# An antibody Fv against a lipoyl-binding domain

The target was the lipoyl-binding domain-containing protein of Bacillus taeanensis: MKQVIEALYSPCHGKVEEVYVKLGAYVYEWEKLFVIRTTEQIEEVSIGISGKISKLNIQKGDIVNPDMILAELEDDFVISGSD

The starting Fv had these heavy (H:) and light (L:) chains, each numbered sequentially: VH: QVQLVQSGAEVKKPGSSVKVSCKASGGSINKRALSWVRQAPGQGLEWMGWIIPPLGLTNYAQKFQGRVIITADESSNTAYMELNSLKSEDTAVYYCAKNRVYGAATRGGRFRLTLAIWGQGTMVTVSS VL: DIVLTQTPLSLPVSLGDQASISCRSSQSLSDSRGLSSPHWYLQKPGQSPKLLIYKLSNRASGVPDRFSGSGSGTDFTLKISRVEAEDLGVYFCSQNDQTPRVTFGAGTKLELK

The two are predicted to dock like this:
Amino acid sequence: MKQVIEALYSPCHGKVEEVYVKLGAYVYEWEKLFVIRTTEQIEEVSIGISGKISKLNIQKGDIVNPDMILAELEDDFVISGSD
Amino acid sequence: QVQLVQSGAEVKKPGSSVKVSCKASGGSINKRALSWVRQAPGQGLEWMGWIIPPLGLTNYAQKFQGRVIITADESSNTAYMELNSLKSEDTAVYYCAKNRVYGAATRGGRFRLTLAIWGQGTMVTVSS
Amino acid sequence: DIVLTQTPLSLPVSLGDQASISCRSSQSLSDSRGLSSPHWYLQKPGQSPKLLIYKLSNRASGVPDRFSGSGSGTDFTLKISRVEAEDLGVYFCSQNDQTPRVTFGAGTKLELK
Repeated sequence: MKQVIEALYSPCHGKVEEVYVKLGAYVYEWEKLFVIRTTEQIEEVSIGISGKISKLNIQKGDIVNPDMILAELEDDFVISGSD
Repeated sequence: QVQLVQSGAEVKKPGSSVKVSCKASGGSINKRALSWVRQAPGQGLEWMGWIIPPLGLTNYAQKFQGRVIITADESSNTAYMELNSLKSEDTAVYYCAKNRVYGAATRGGRFRLTLAIWGQGTMVTVSS
Repeated sequence: DIVLTQTPLSLPVSLGDQASISCRSSQSLSDSRGLSSPHWYLQKPGQSPKLLIYKLSNRASGVPDRFSGSGSGTDFTLKISRVEAEDLGVYFCSQNDQTPRVTFGAGTKLELK
């Protein structure tokens, strides 16, 4: 099976308030990964697939924008049970 | 592994409503992003809407806005699609499908969906 | 909504032929973040659709490497290098570049001559 990397881009311009994951961590579908504060609201960031964090490019306090990759996830293609 | 089993075929009169069920096994419906898609006889696929219970969100295709209601029931591990004010052109096979959500999934964010696992389909016939 | 136009609508082939199916979108599906949208589904006779290719060129689990997806901008192609009997059916391209709307092409029926 070919390994697929999912790059997780910032959904918005803002400041990283929380990072709940570490490099190498396994995450499940819909797990909260980051919190980003915008001028209008707080964005809770998750992803609807599971896998291992293979890159983590941000930390609390960082300023981010939609062109930036926050993290990379190795997609493990698990669809059952992990929902 | 996750399976989606839909309710049986239905025959309905114009003006009535239908509620099709989609029961998940091998995983919780409350953690699923689900779409409903229909296919009229001899025709292509037509997306009706999705529900993303973890985000508390639903969205409907414009064509069905006001006629379709998509819900999920945690206690029975079942999603539902209700289509009201039925017409003969609503005769179709109705599918539920589990979505995979790619990209950042936020309440206000943009994301992409694939329809990874499909139910067996439910034939709904609307005849006068 | 983004409209997907598939050509041809019917593609008669002999087994062993190469097949090529086009999907054109009314708007670009590639964005500055590199997220590619078109997905491909196969519906075999009497069956539910199944995911074949996702995010432009990634084969779903169990899909043989004779299937490939490619393209950019508004023009996308599904290729089958050597058609086998199990490949017959209707192929749909799909996109949801804009949340929340999913659209499908009208389908291309791959059938024996």

All structures and binding outcomes were computational predictions, and none was measured.

## CDR-H3 and the light-chain loops

The first candidate, H:A104F, placed level with the starting design in predicted binding. In CDR-H3, H:Ala104 had touched only the target's Pro11 (target residues carry no prefix). Phenylalanine also reached Leu8, Tyr9, Phe34, Val45, Ile47 and Leu70. This largely hydrophobic patch accommodated the ring without evident benefit, and the starting design remained the baseline.

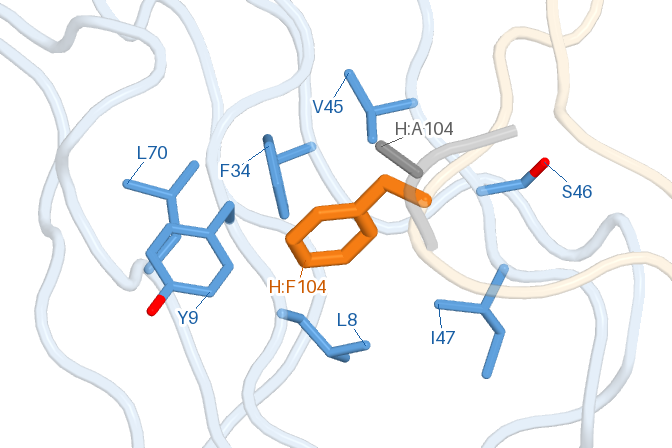
H:A104F near Leu8, Phe34 and Ile47, with the old side chain gray, the new one orange and target residues blue. The close-ups each come from a single predicted structure, whose polar contacts are dashed; the text goes by what most predictions agree on, which may be fewer bonds.

For L:P38R, in CDR-L1, the verdict was improved predicted binding, and it became the baseline. Neither residue made steady contact with the target. Elsewhere, L:Leu51 met Phe77 and L:Asn58 met Val4, while H:Lys31 lost a backbone hydrogen bond to Trp30. Replacing a rigid proline may have acted indirectly, by resettling the loops.

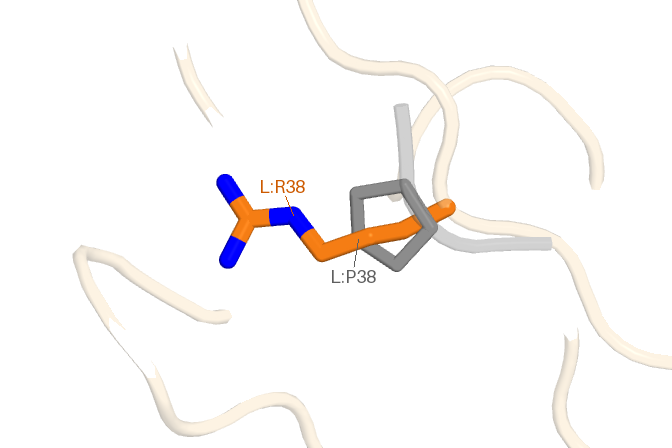
L:P38R, with no target residue close enough to be drawn.

Combining H:L55T, L:K55H and L:N58W greatly weakened predicted binding. In the baseline, H:Leu55 of CDR-H2 lay against Trp30, while in CDR-L2, L:Lys55 formed a salt bridge with Glu6 and L:Asn58 touched Val4. The candidate could not be positioned reliably, so lost packing, lost charge and added bulk all remained possible causes.

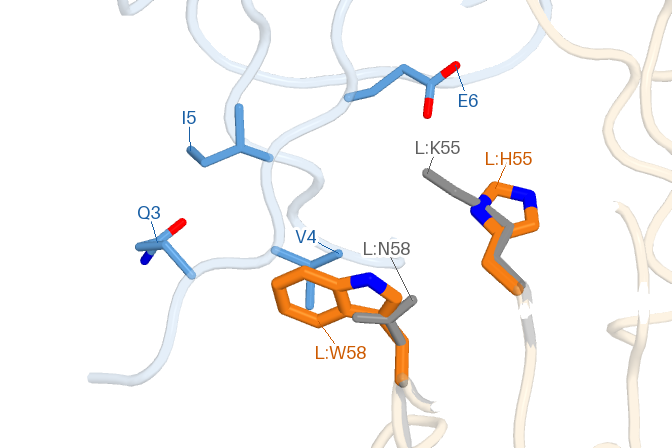
L:N58W and L:K55H near Val4 and Glu6, with the candidate laid onto the earlier pose.

The pair H:G103I and L:N58I ranked below the baseline in predicted binding. The backbone of H:Gly103 had hydrogen-bonded to Glu6, and L:Asn58 had rested on Val4. Branched side chains might have crowded this strand, but the modelled complex was too uncertain to implicate either mutation.

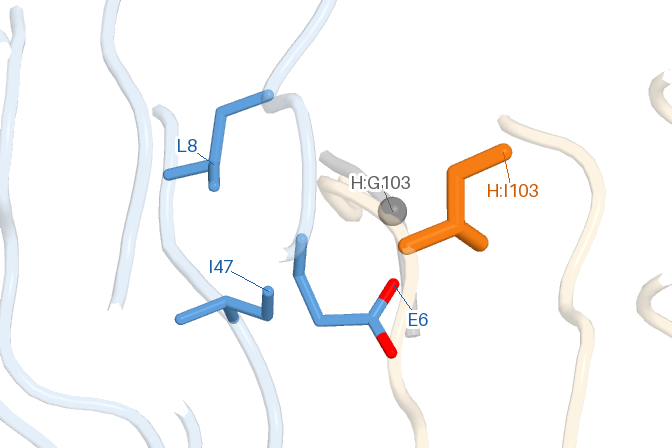
H:G103I beside Glu6, Leu8 and Ile47.

## The target's C-terminal tail and Tyr9

With H:K98L, predicted binding held steady, and the baseline was kept. This CDR-H3 position gave up its salt bridge with Glu29 and only grazed Ile79. Contacts with Pro11, Ser46 and Phe77 were also lost, but H:Arg32 now lay against Ile79 and hydrogen-bonded to its backbone, perhaps compensating.

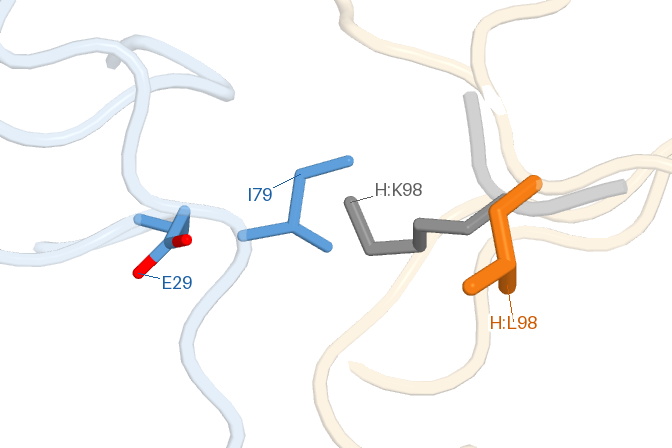
H:K98L beside Glu29 and Ile79.

Together, H:S28T and L:L35E strengthened predicted binding and were carried forward. In CDR-H1, threonine brushed Asp83 as serine had; in CDR-L1, glutamate lay against Tyr9 as leucine had. The contacts of L:Leu51 with Phe77 and L:Asn58 with Val4 disappeared. These changes did not explain the gain.

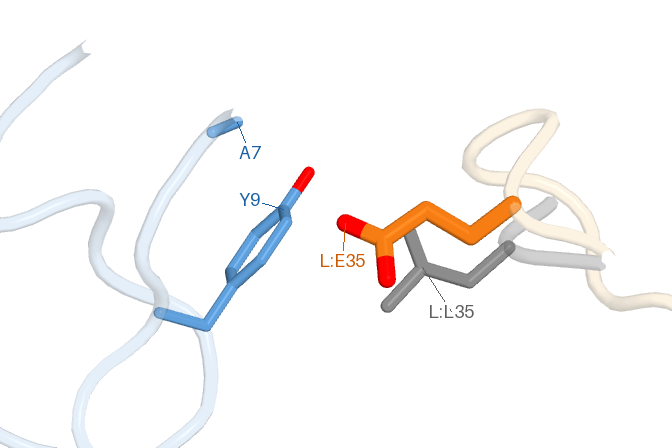
L:L35E beside Ala7 and Tyr9.

A candidate carrying H:G27A, H:R100M and L:S61A fell far below the baseline in predicted binding. H:Gly27 had only skimmed Gly81, and L:Ser61 had no steady partner. H:Arg100 of CDR-H3, however, had packed against Ile49 and Phe77, formed a salt bridge with Asp75 and hydrogen-bonded to the Val78 backbone. Losing its charged head was the likeliest cause, though no dependable structure emerged.

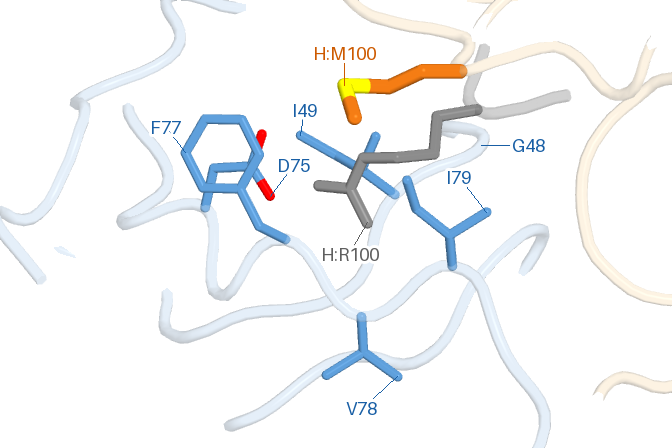
H:R100M among Ile49, Asp75, Phe77 and Val78.

For H:G27I with L:R33K, predicted binding improved, giving a new baseline. Isoleucine extended the faint contact with Gly81 to Ile79 and Ser80. Lysine kept the packing on Tyr9 and added a hydrogen bond to the Pro66 backbone. Meanwhile H:Phe111 reached Trp30, and L:Glu35 left Tyr9. Neither mutation could be credited alone.

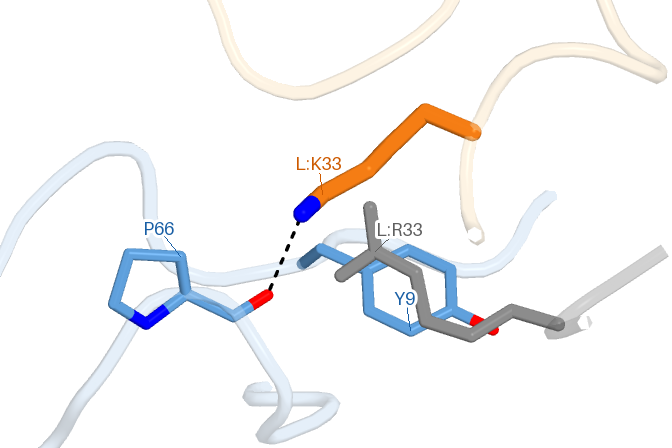
L:R33K beside Tyr9 and Pro66, with the old binder laid onto the new pose.

## Around Asp75, Glu43 and Trp30

The consequence of H:R100K was much weaker predicted binding. Lysine retained the Asp75 salt bridge and the Ile49 contact but lost Phe77, while L:Glu35 returned to Tyr9. Positive charge alone thus seemed insufficient: arginine's longer reach and flat guanidinium group probably suited a site that was both acidic and aromatic.

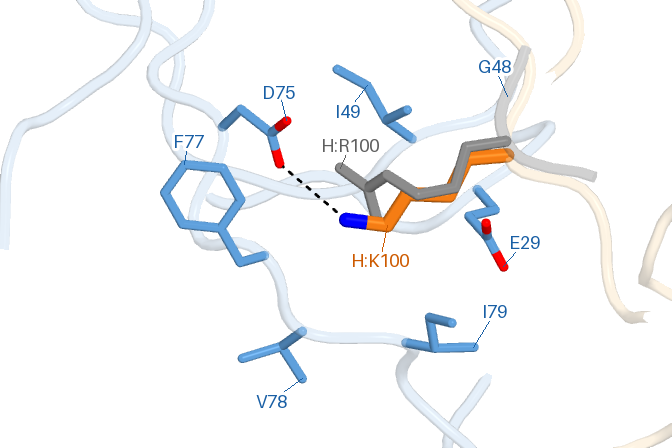
H:R100K among Ile49, Asp75 and Phe77.

Modelling placed the combination of H:T28E, H:R100H and H:Y102F far below the baseline. Histidine lost Phe77 and replaced the Asp75 salt bridge with a hydrogen bond. H:Phe102 kept Glu6 but lost Ile49, H:Glu28 lacked threonine's faint touch on Gly81, and H:Lys31 left Asp83. Removing the arginine may have sufficed, though its share was not isolated.

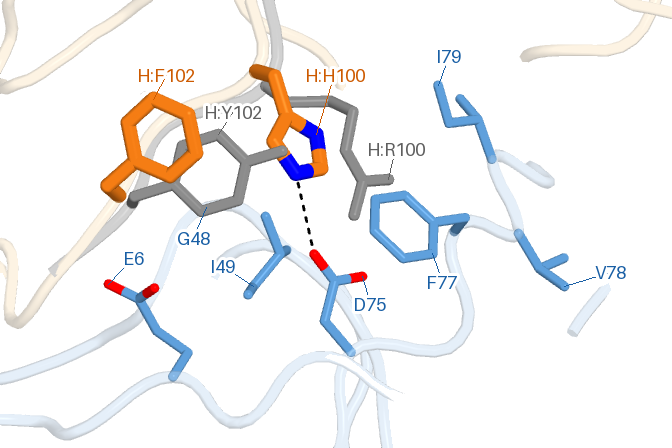
H:R100H and H:Y102F near Glu6, Ile49, Asp75 and Phe77.

The verdict on H:N99L, H:G108R and L:K33R was improved predicted binding, and all three entered the baseline. Where glycine had no steady contact, H:Arg108 of CDR-H3 packed against and hydrogen-bonded to Gln41, bonded to the Ile42 backbone and formed a salt bridge with Glu43. H:Leu99 brushed Gly48 as well as Glu29, and L:Arg33 kept lysine's partners. The new reach to this strand was a plausible but unproven source of the gain.

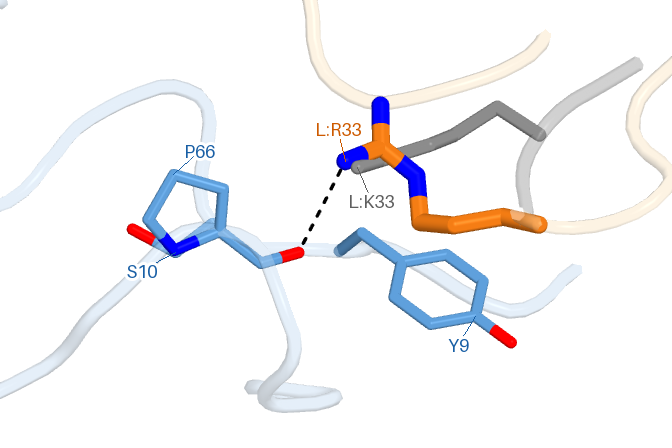
L:K33R beside Tyr9, Ser10 and Pro66.

Introducing H:P54L with L:S61N weakened predicted binding. Leucine still rested on Trp30, but asparagine lost the Phe77 contact that L:Ser61 of CDR-L2 had by then acquired. Either that loss or the removal of proline's constraint on CDR-H2 could have been responsible.

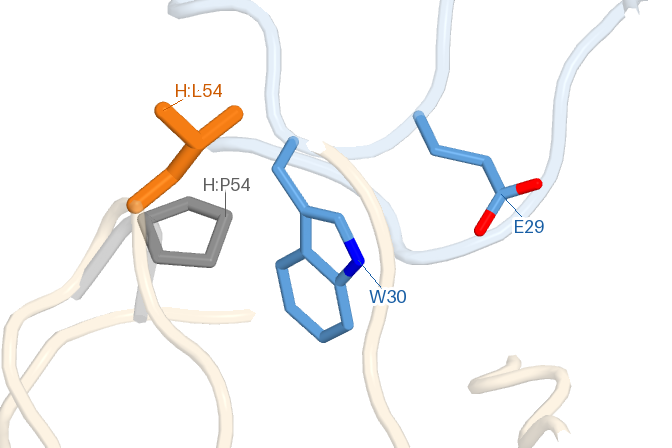
H:P54L beside Glu29 and Trp30.

On its own, H:R100Y ranked far below the baseline in predicted binding. Tyrosine kept Ile49 and Phe77, but lost Ile79 and offered Asp75 a hydrogen bond instead of a salt bridge. Nearby packing also shifted, with H:Tyr102 leaving Ile49. Together with the lysine result, this suggested that the site needed both charge and broad packing.

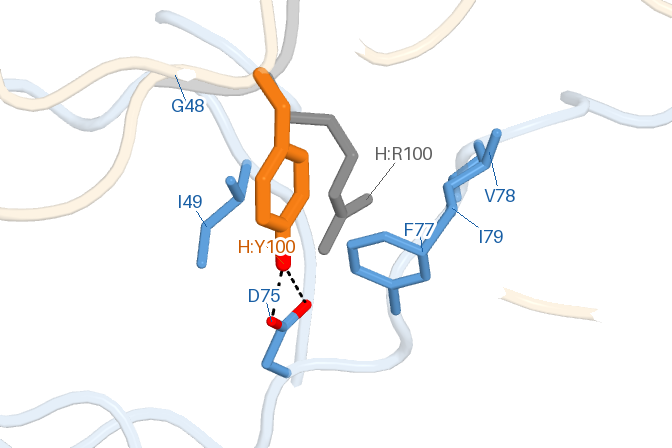
H:R100Y among Ile49, Asp75, Phe77 and Ile79.

## The rim and the centre of CDR-H3

Predicted binding was steady for H:G26E with H:I117V, and neither was adopted. In CDR-H1, glutamate traded a glancing contact with Ser80 for one with Ser82, and H:Thr28 lost a hydrogen bond to Asp83. At the base of CDR-H3, valine still covered Ile79, so a smaller aliphatic group appeared adequate.

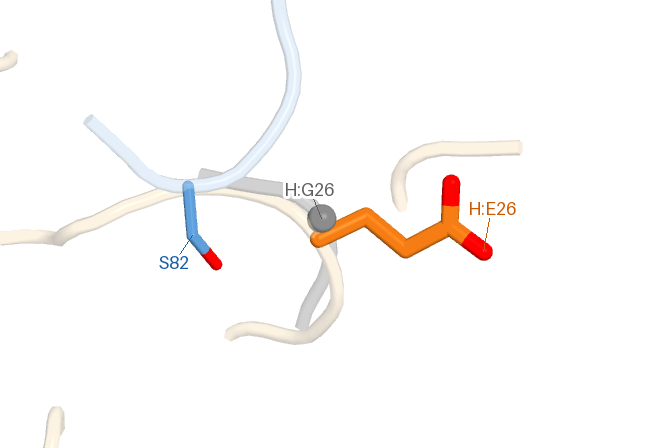
H:G26E beside Ser82.

Tried alone, L:R33K preserved predicted binding, and arginine stayed. Both cations lay against Tyr9 and bonded to the Pro66 backbone, although H:Thr28 lost Asp83 and H:Phe111 lost Trp30. The earlier gains involving this position therefore probably owed more to the accompanying mutations.

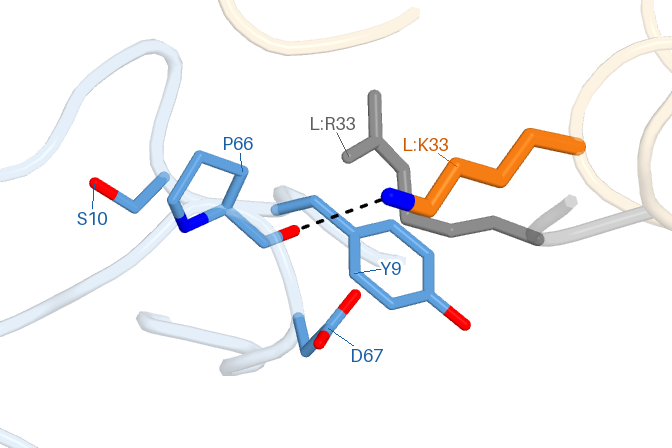
L:R33K near Tyr9, Ser10, Pro66 and Asp67.

Modelling put H:G103R level with the baseline, which was retained. Arginine lost glycine's backbone hydrogen bond to Glu6 and merely skimmed Ser46 and Ile47. H:Tyr102 left Glu6 and H:Lys98 left Ile79, while H:Ala104 gained Leu8. The position apparently tolerated a long side chain without profiting from it.

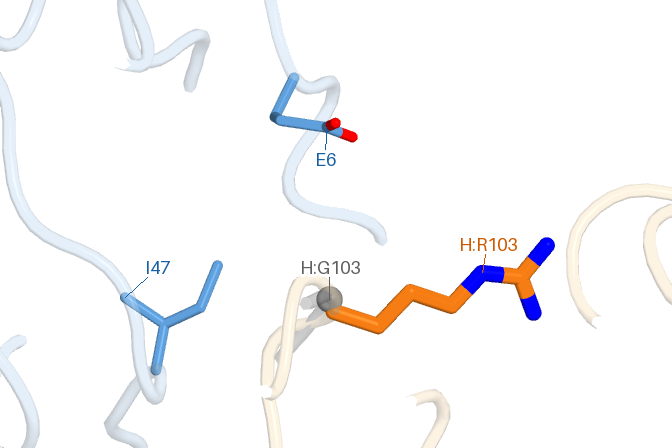
H:G103R beside Glu6 and Ile47.

For H:T28A, H:R108K and L:Y54F, the predicted verdict was unchanged binding, and the baseline stood. Alanine gave up the hydrogen bond to Asp83, and lysine held Gln41 but lost Ile42 and Glu43. The framework residue L:Phe54 kept Phe77 and added Val4, while H:Phe111 left Trp30. Either the lost contacts mattered little or the new packing offset them.

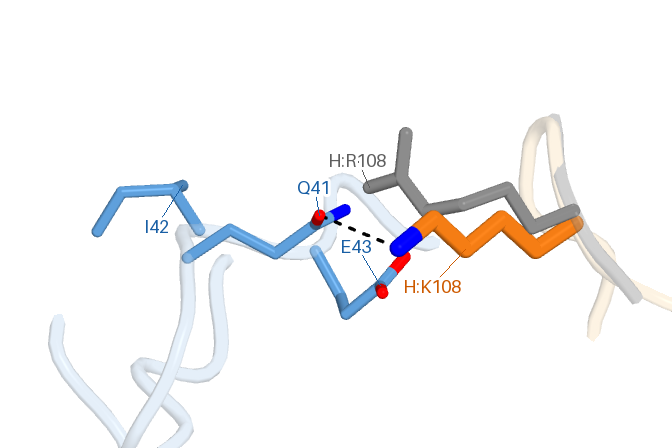
H:R108K beside Gln41, Ile42 and Glu43.

Pairing H:R100V with H:G103L sharply weakened predicted binding. Valine kept only Ile49, losing Asp75, Phe77 and Ile79. Leucine lost the backbone bond to Glu6 and grazed Ser46 and Ile47, much as the tolerated H:Arg103 had, which pointed to H:R100V as the probable cause.

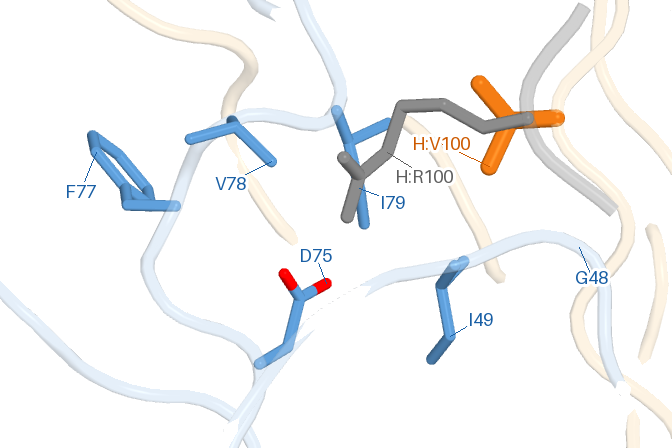
H:R100V among Ile49, Asp75, Phe77 and Ile79.

## The interface as a whole

The best design carried H:G27I, H:S28T, H:N99L, H:G108R, L:L35E and L:P38R, and was predicted to bind far better than the start: VH: QVQLVQSGAEVKKPGSSVKVSCKASGITINKRALSWVRQAPGQGLEWMGWIIPPLGLTNYAQKFQGRVIITADESSNTAYMELNSLKSEDTAVYYCAKLRVYGAATRRGRFRLTLAIWGQGTMVTVSS VL: DIVLTQTPLSLPVSLGDQASISCRSSQSLSDSRGESSRHWYLQKPGQSPKLLIYKLSNRASGVPDRFSGSGSGTDFTLKISRVEAEDLGVYFCSQNDQTPRVTFGAGTKLELK

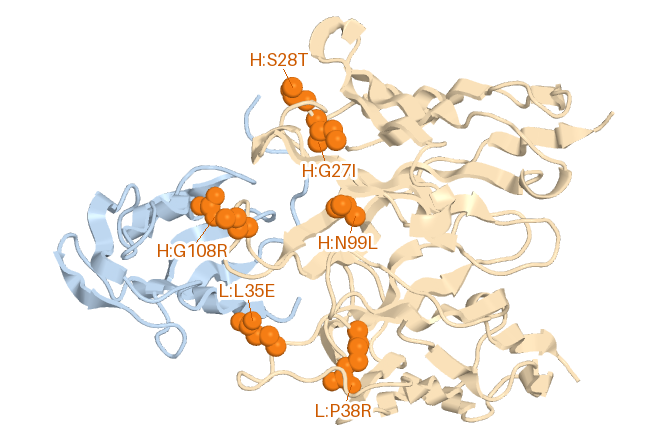
The final complex, with the target pale blue, the binder pale orange and side chains that differ from the start as orange spheres.

Above all, the predictions favored H:Arg100, pairing with Asp75 while lying against Ile49, Phe77 and Ile79. Every candidate that replaced it fared far worse, even with lysine. Beside it, H:Val101 and H:Ala105 made backbone-to-backbone hydrogen bonds with Gly48 and Ser46. Nonpolar residues, including H:Ile52, H:Pro54 and H:Leu55, surrounded Trp30, and L:Lys55 paired with Glu6. Candidates altering H:Pro54, H:Leu55, L:Lys55 or L:Asn58 lost ground, although these positions were changed only in combinations.

The rim was more permissive, accepting either arginine or lysine at L:33 and H:108, either tyrosine or phenylalanine at L:54, and either isoleucine or valine at H:117. Extra bulk at H:103 or H:104 brought no predicted gain. The predictions therefore favored keeping the central arginine, avoiding disturbance of the Trp30 cluster and CDR-L2, and exploring the periphery, without assuming that more contacts meant tighter binding.